# Reshaping an antibody against an mRNA interferase

The starting design is an antibody Fv whose heavy chain (HC) covers an aromatic patch on an mRNA interferase from Tybeckvirinae, while its light chain (LC) presents acidic side chains to the target's arginines.

Target: MLVNNERIERGNVYYADLGERQNSRDAVQRGRRPVLVVSNNLANKYSPAITIVPLTTRNKHHLPTHVEFELPNHGEMVSNTALCEQVRTINVDQLYFKIGVLDDDIMKEVNKCLGVALSL

Starting design: VH: QVQLVQSGAEVKKPGASVKVSCKASGYSFTQLPINWMRQAPGQGLEWMGWIKTLIGKPTYADKFQGRVTFTLDTSISTAYMELSRLRSDDTAVYYCARSDNEGPSPAFALDIWGQGTLVTVSS VL: DVVMTQSPLSLPVTLGQPASISCRSSQSLEDDDGDNLLHWYLQKPGQSPQLLIYLASKRASGVPDRFSGSGSGTDFTLKISRVEAEDVGVYYCMQDLHKPYTFGQGTKLEIK

Modelled complex:
Amino acid sequence: MLVNNERIERGNVYYADLGERQNSRDAVQRGRRPVLVVSNNLANKYSPAITIVPLTTRNKHHLPTHVEFELPNHGEMVSNTALCEQVRTINVDQLYFKIGVLDDDIMKEVNKCLGVALSL
Amino acid sequence: QVQLVQSGAEVKKPGASVKVSCKASGYSFTQLPINWMRQAPGQGLEWMGWIKTLIGKPTYADKFQGRVTFTLDTSISTAYMELSRLRSDDTAVYYCARSDNEGPSPAFALDIWGQGTLVTVSS
Amino acid sequence: DVVMTQSPLSLPVTLGQPASISCRSSQSLEDDDGDNLLHWYLQKPGQSPQLLIYLASKRASGVPDRFSGSGSGTDFTLKISRVEAEDVGVYYCMQDLHKPYTFGQGTKLEIK
């Protein structure tokens, strides 16, 4: 539950703490970074655990599970990649603040890439 | 426009507590964390910790753990810092500052600072 | 704790001349995305600190282009191309990658 009873919704982008990297071989996205909420809104309403996809601005070798889009960053538009293959559960107390909301067209691509990542 | 306004100077005796307020205006208070710093006379800046205003969760620097408490009153867009068991070396100007929240590579750079609150601890 | 070491600690400068301030950290400040979480603040006499540079090299809103930042990893530099009277104050570097977040000792810039 957020302080103002605001709700976390699918398609929201939050800045979150994904924990510290253990070593250079840790391939899972870690640290402070944006995350895209992909859990359904009924689950988001009733659970402190949410499902997210981490975002990165680092250039990555493209995979069929990646969705590229732009987000504003300090007055500029910056390319971001959603890494749908790294979908995971986090607790809402790992969130720092809301960055924005992705539009439906981008979320359709996210749905497709999650399907690829999970063989659905 | 966007500003943080702190409570006035305080004079305290050792062993007492002090509570400094930091009122935000010009932006959505729960969207941005509030950091607390202090600066002893003639000295540099020291980070004391912060509070995630989104969820009301504080984080304290280890040095202050157990003596400092950060709280919020979201109905008046105000953050509080309370420091207990005061010592003479707690004499300092205390600052609140907000974290920048714009974008996918956010710095928690402190873009807006309060005016500071002088707390003097003397016997 | 990450130690932030500034040099020089005192910087007398002639008006109109360049100035350069060094900041060295005891650990890398580069995050997983390749951003350096190093920021510069100016505290003018009698005022609160104000943000000048964030993410090592990006100017905060309203900061003149005579201020520039550079560096990566553990070594960072703030440059002022032409010092003006309003630039007097104490400059601090700060890191926010490793808790607790830490500041350098400060560099006092004065007009000589």

Every structure and binding effect here is computed, not measured. Numbering is sequential along each chain, and residues without an HC or LC label belong to the target. Each step modifies the incumbent, the best design so far.

## LC D32H

LC D32 forms salt bridges with R21 and R33, and its backbone hydrogen-bonds to R58. Would LC D32H likely compromise the antibody's hold?

Prediction: Yes, severely. No reliable bound arrangement emerges. Histidine, usually neutral, is presumably a poor substitute for a negative charge among arginines.

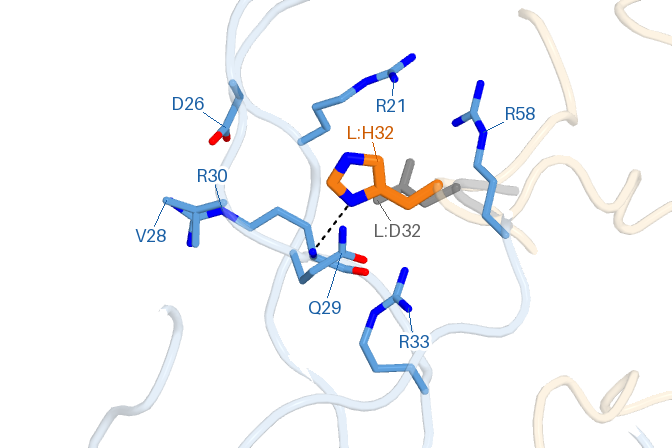
LC D32H near R21, R33 and R58, with the old side chain gray, the new one orange and target residues blue. In every panel, a dashed line is a polar contact in that particular model; the text follows the consensus of the predictions, so the two can differ.

## HC P33L + HC N101T

HC P33 and HC N101 both rest against F97. Is replacing them with leucine and threonine predicted to weaken binding?

Prediction: No, it strengthens it, giving a new incumbent. HC L33 reaches Y96 as well as F97, and HC T101 retains F97. Elsewhere, hydrogen bonds form to E6 and the K98 backbone, while LC D32 loses its bridge to R33. Fuller coverage of the aromatic rings may explain the gain, though neither replacement is tested alone.

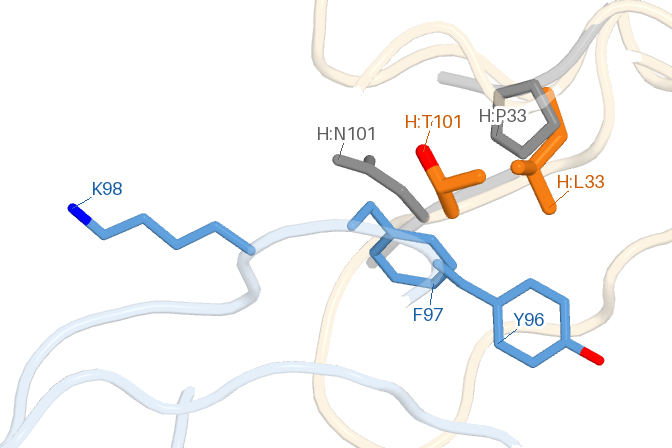
HC P33L + HC N101T beside Y96, F97 and K98.

## HC L33D + HC K52R

HC L33 lies against Y96 and F97, while HC K52 touches Y96 and hydrogen-bonds to the D93 and L95 backbone. Where would this pair of replacements fall: stronger binder, weaker binder or no change?

Prediction: A far weaker binder, with no dependable placement on the target. Burying aspartate against aromatic rings is probably costly, but the bulkier arginine could also contribute.

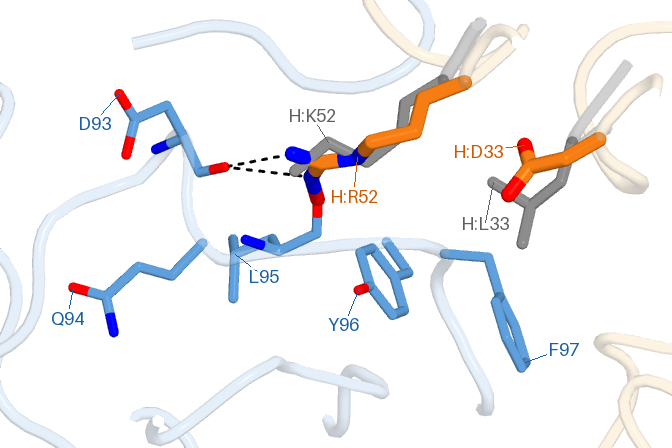
HC L33D + HC K52R near D93, L95, Y96 and F97.

## HC E102Y

HC E102 leans on H74 and hydrogen-bonds to its backbone. What is the expected outcome of HC E102Y?

Prediction: Probably diminished binding. The tyrosine only grazes N73 and H74. HC T101 gains contacts, but HC P104 leaves L71 and N73, suggesting that the large ring displaces this loop, CDR-H3.

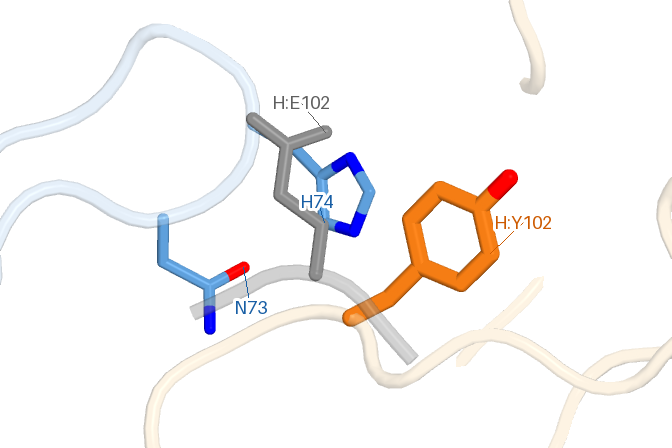
HC E102Y near N73 and H74, with the old binder overlaid on the new pose.

## HC T53W + HC I55H + LC D33E

HC T53 brushes V3, and HC I55 contacts L2 and D93. LC D33 pairs with R33 and touches R58. Would these replacements likely compromise the hold?

Prediction: Unlikely; it probably stays about the same, and the incumbent remains. The HC W53 backbone bonds to N4, HC H55 to the D93 and L95 backbone, and LC E33 to T56, T57 and the R58 backbone. Lost hydrogen bonds to E6 and H74 may offset these additions.

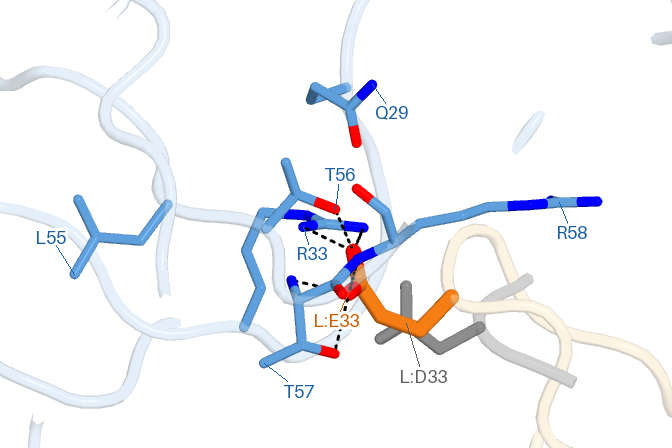
LC D33E among R33, T56, T57 and R58.

## HC T30L

HC T30 touches and hydrogen-bonds to E6. Does HC T30L weaken modelled binding?

Prediction: No, binding looks unaffected, and the replacement is not kept. Leucine lies along V3, N4 and E6, apparently trading a hydrogen bond for packing of similar value.

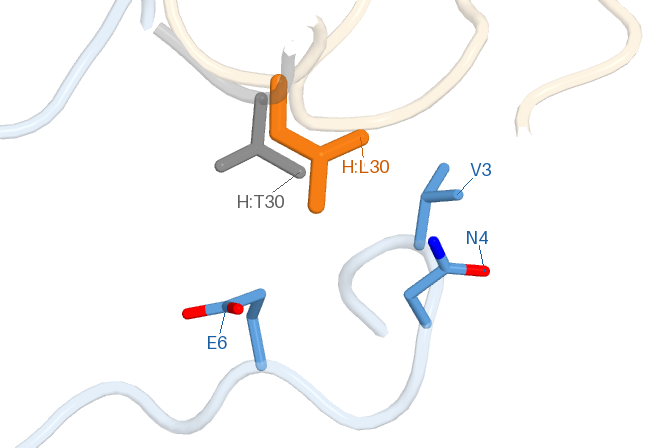
HC T30L beside V3, N4 and E6.

## HC E102L + LC D33Y

HC E102 engages H74, while LC D33 forms a salt bridge with R33 and contacts R58. With leucine and tyrosine in their places, is the expected binder stronger, weaker or unchanged?

Prediction: Much weaker, and no convincing complex forms. Removing the charge facing R33 is a plausible cause, although leucine also cannot supply the side-chain hydrogen bond to H74.

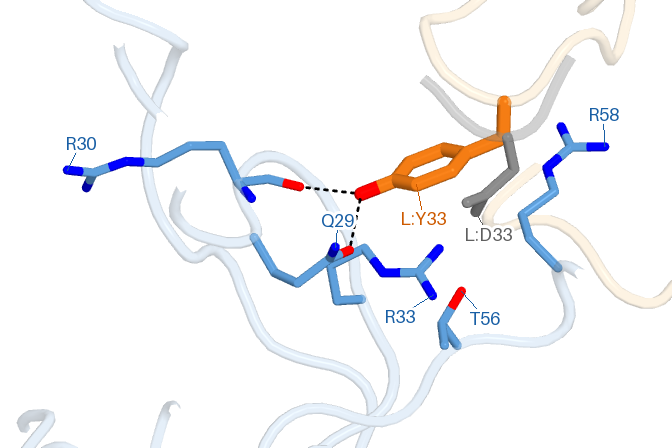
LC D33Y near R33, T56 and R58.

## HC P104L

HC P104 sits against L71 and N73. What outcome is expected from HC P104L?

Prediction: Probably improved binding, and this becomes the incumbent. Leucine keeps those neighbours, adds P34 and I99, and makes backbone hydrogen bonds to Y15 and N73, although HC E102 lets go of H74. Leucine likely fills this nonpolar patch better, and removing the proline ring frees a backbone NH for hydrogen bonding.

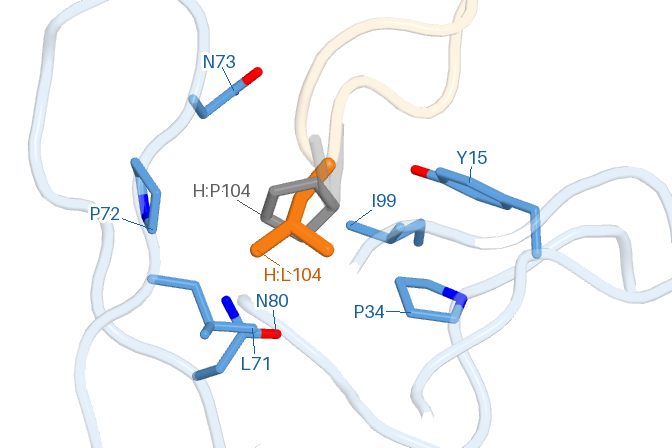
HC P104L among Y15, P34, L71, N73 and I99.

## HC Q31N + HC G103N + LC D33E

HC Q31 bonds to the K98 backbone, and HC G103 skims Y15, P72, N73 and I99. LC D33 pairs with R33, bonds to T56 and touches R58. Would these replacements likely loosen the hold?

Prediction: Unlikely; it would probably tighten, and all three enter the incumbent. HC N31 keeps the backbone bond while nestling against F97 and K98, and HC N103 meets H74. The longer LC E33 retains the salt bridge and reaches the T57 and R58 backbone. This step alone cannot apportion the credit.

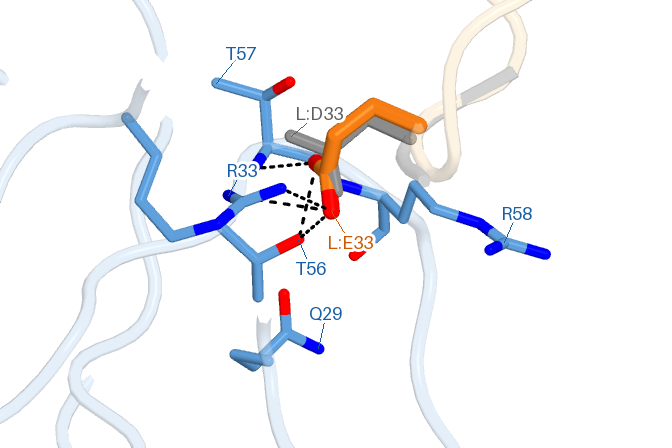
LC D33E beside R33, T56, T57 and R58.

## HC N31Q + HC E102Y

HC N31 contacts F97 and K98, whereas HC E102 now only brushes N73 and H74. Does this pair of replacements weaken computed binding?

Prediction: Yes, greatly. HC Q31 scarcely reaches F97 and K98. HC Y102 settles on H74, but HC N103 loses that contact and HC L104 loses its bond to Y15. Both loops seem to fit less well.

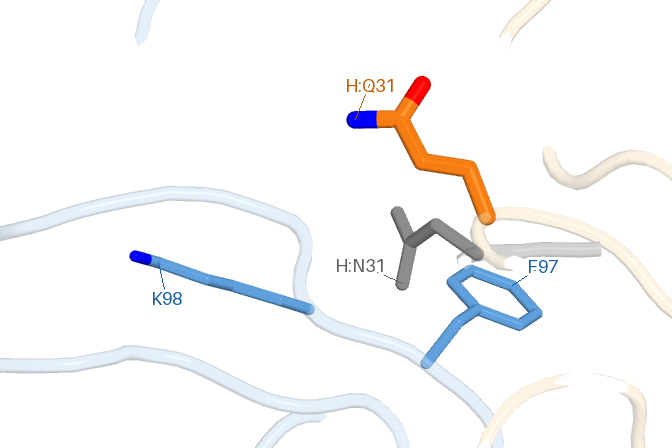
HC N31Q beside F97 and K98.

## HC N31Q + HC S99G + HC E102Y

HC N31 again starts against F97 and K98, and HC E102 near H74. HC S99 has no lasting target contact. Does replacing all three predict a stronger binder, a weaker one or no change?

Prediction: A far weaker binder than the incumbent. HC Q31 again makes only glancing contact, HC Y102 meets H74, and HC G99 stays clear of the target. Bonds to the V3 and L95 backbone disappear. Whatever flexibility glycine adds, it does not appear to rescue the other replacements.

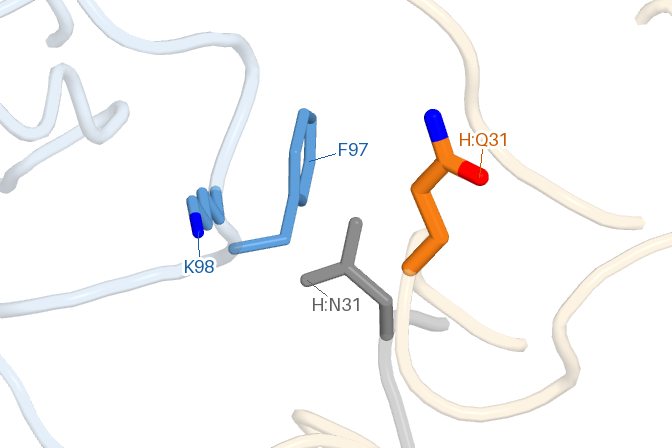
HC N31Q with F97 and K98.

## HC N31Q

HC N31 fits against F97 and K98 and bonds to the latter's backbone. What is the expected outcome of HC N31Q alone?

Prediction: Probably diminished binding. Glutamine keeps K98 but loses F97, so the shorter amide seems the better fit. The drop is smaller than with HC E102Y included, suggesting that the tyrosine carries its own cost.

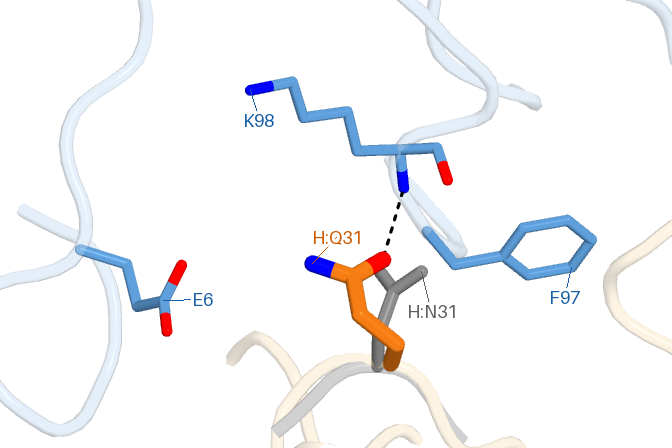
HC N31Q near E6, F97 and K98.

## HC F108N

HC F108 nests among Y15, R32, Y96 and F97. Would HC F108N likely compromise the hold?

Prediction: Yes, by a wide margin. Asparagine merely grazes R32, and HC L104 loses its bond to Y15. A small polar group probably cannot replace a ring that fills the space between aromatic side chains and an arginine.

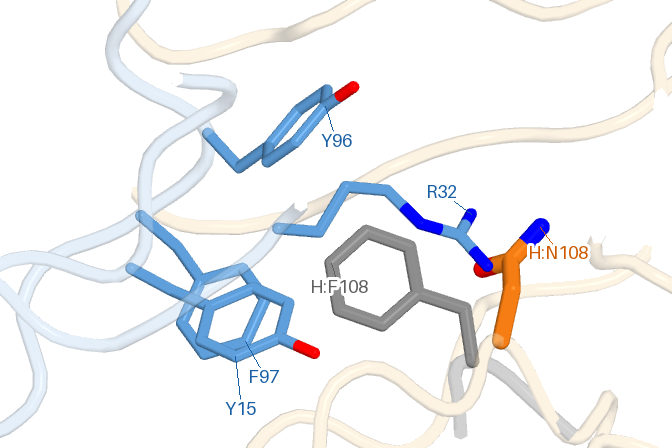
HC F108N among Y15, R32, Y96 and F97.

## HC W50I

HC W50 rests on Y96. Is HC W50I expected to weaken binding?

Prediction: No, binding looks about the same, and the incumbent keeps its tryptophan. Isoleucine makes no sustained target contact, while HC L54 and HC I55 shift their packing from L2 to V3. The tryptophan's contact may be dispensable because other residues already cover Y96.

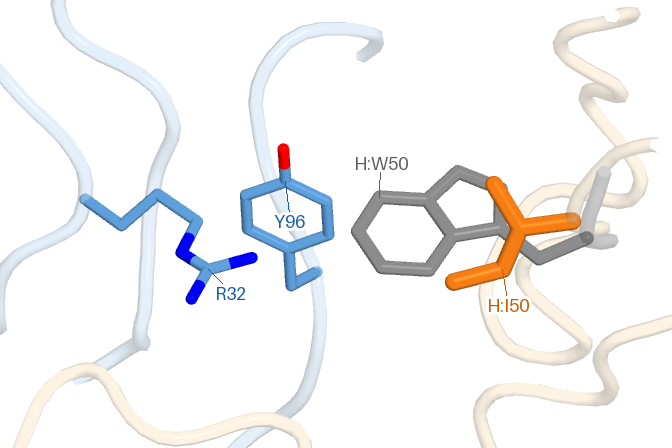
HC W50I near R32 and Y96.

## The resulting design

The best design overall carries HC Q31N + HC P33L + HC N101T + HC G103N + HC P104L + LC D33E. It is predicted to bind far better than the start, with moderate confidence in the modelled interface.

Final design: VH: QVQLVQSGAEVKKPGASVKVSCKASGYSFTNLLINWMRQAPGQGLEWMGWIKTLIGKPTYADKFQGRVTFTLDTSISTAYMELSRLRSDDTAVYYCARSDTENLSPAFALDIWGQGTLVTVSS VL: DVVMTQSPLSLPVTLGQPASISCRSSQSLEDDEGDNLLHWYLQKPGQSPQLLIYLASKRASGVPDRFSGSGSGTDFTLKISRVEAEDVGVYYCMQDLHKPYTFGQGTKLEIK

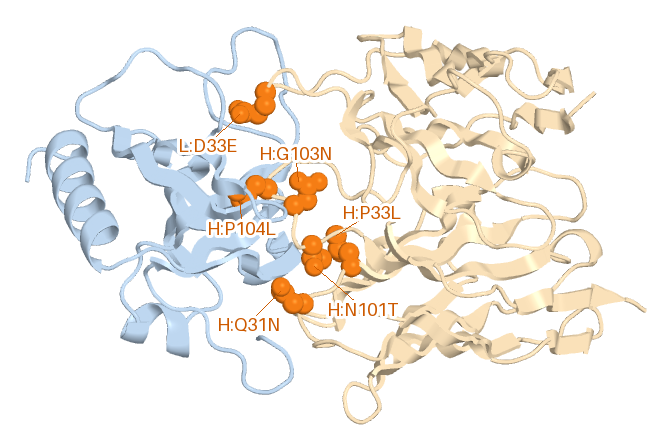
The whole final complex, with the target pale blue, the binder pale orange and the replaced side chains as orange spheres.

## What does this target want from a binder?

The predictions favor nonpolar coverage of Y15, Y96 and F97, centred on the aromatic HC F108 and probably helped by HC L33. They prefer leucine to proline at HC 104, facing P34, L71 and I99, and a short amide at HC 31, beside F97 and K98.

Toward R21, R33 and R58, they favor acidic side chains at LC 32 and probably LC 33, although the advantage of glutamate over aspartate at LC 33 is never isolated. The salt bridges from LC D96 to R32 and HC K57 to D93 persist but go untested.

The predictions argue against removing the charge at LC 32, putting a small polar residue at HC 108, placing tyrosine at HC 102 and, less certainly, placing aspartate at HC 33. HC 30 and HC 50 tolerate the replacements tried, so a contact gained or lost need not change predicted binding.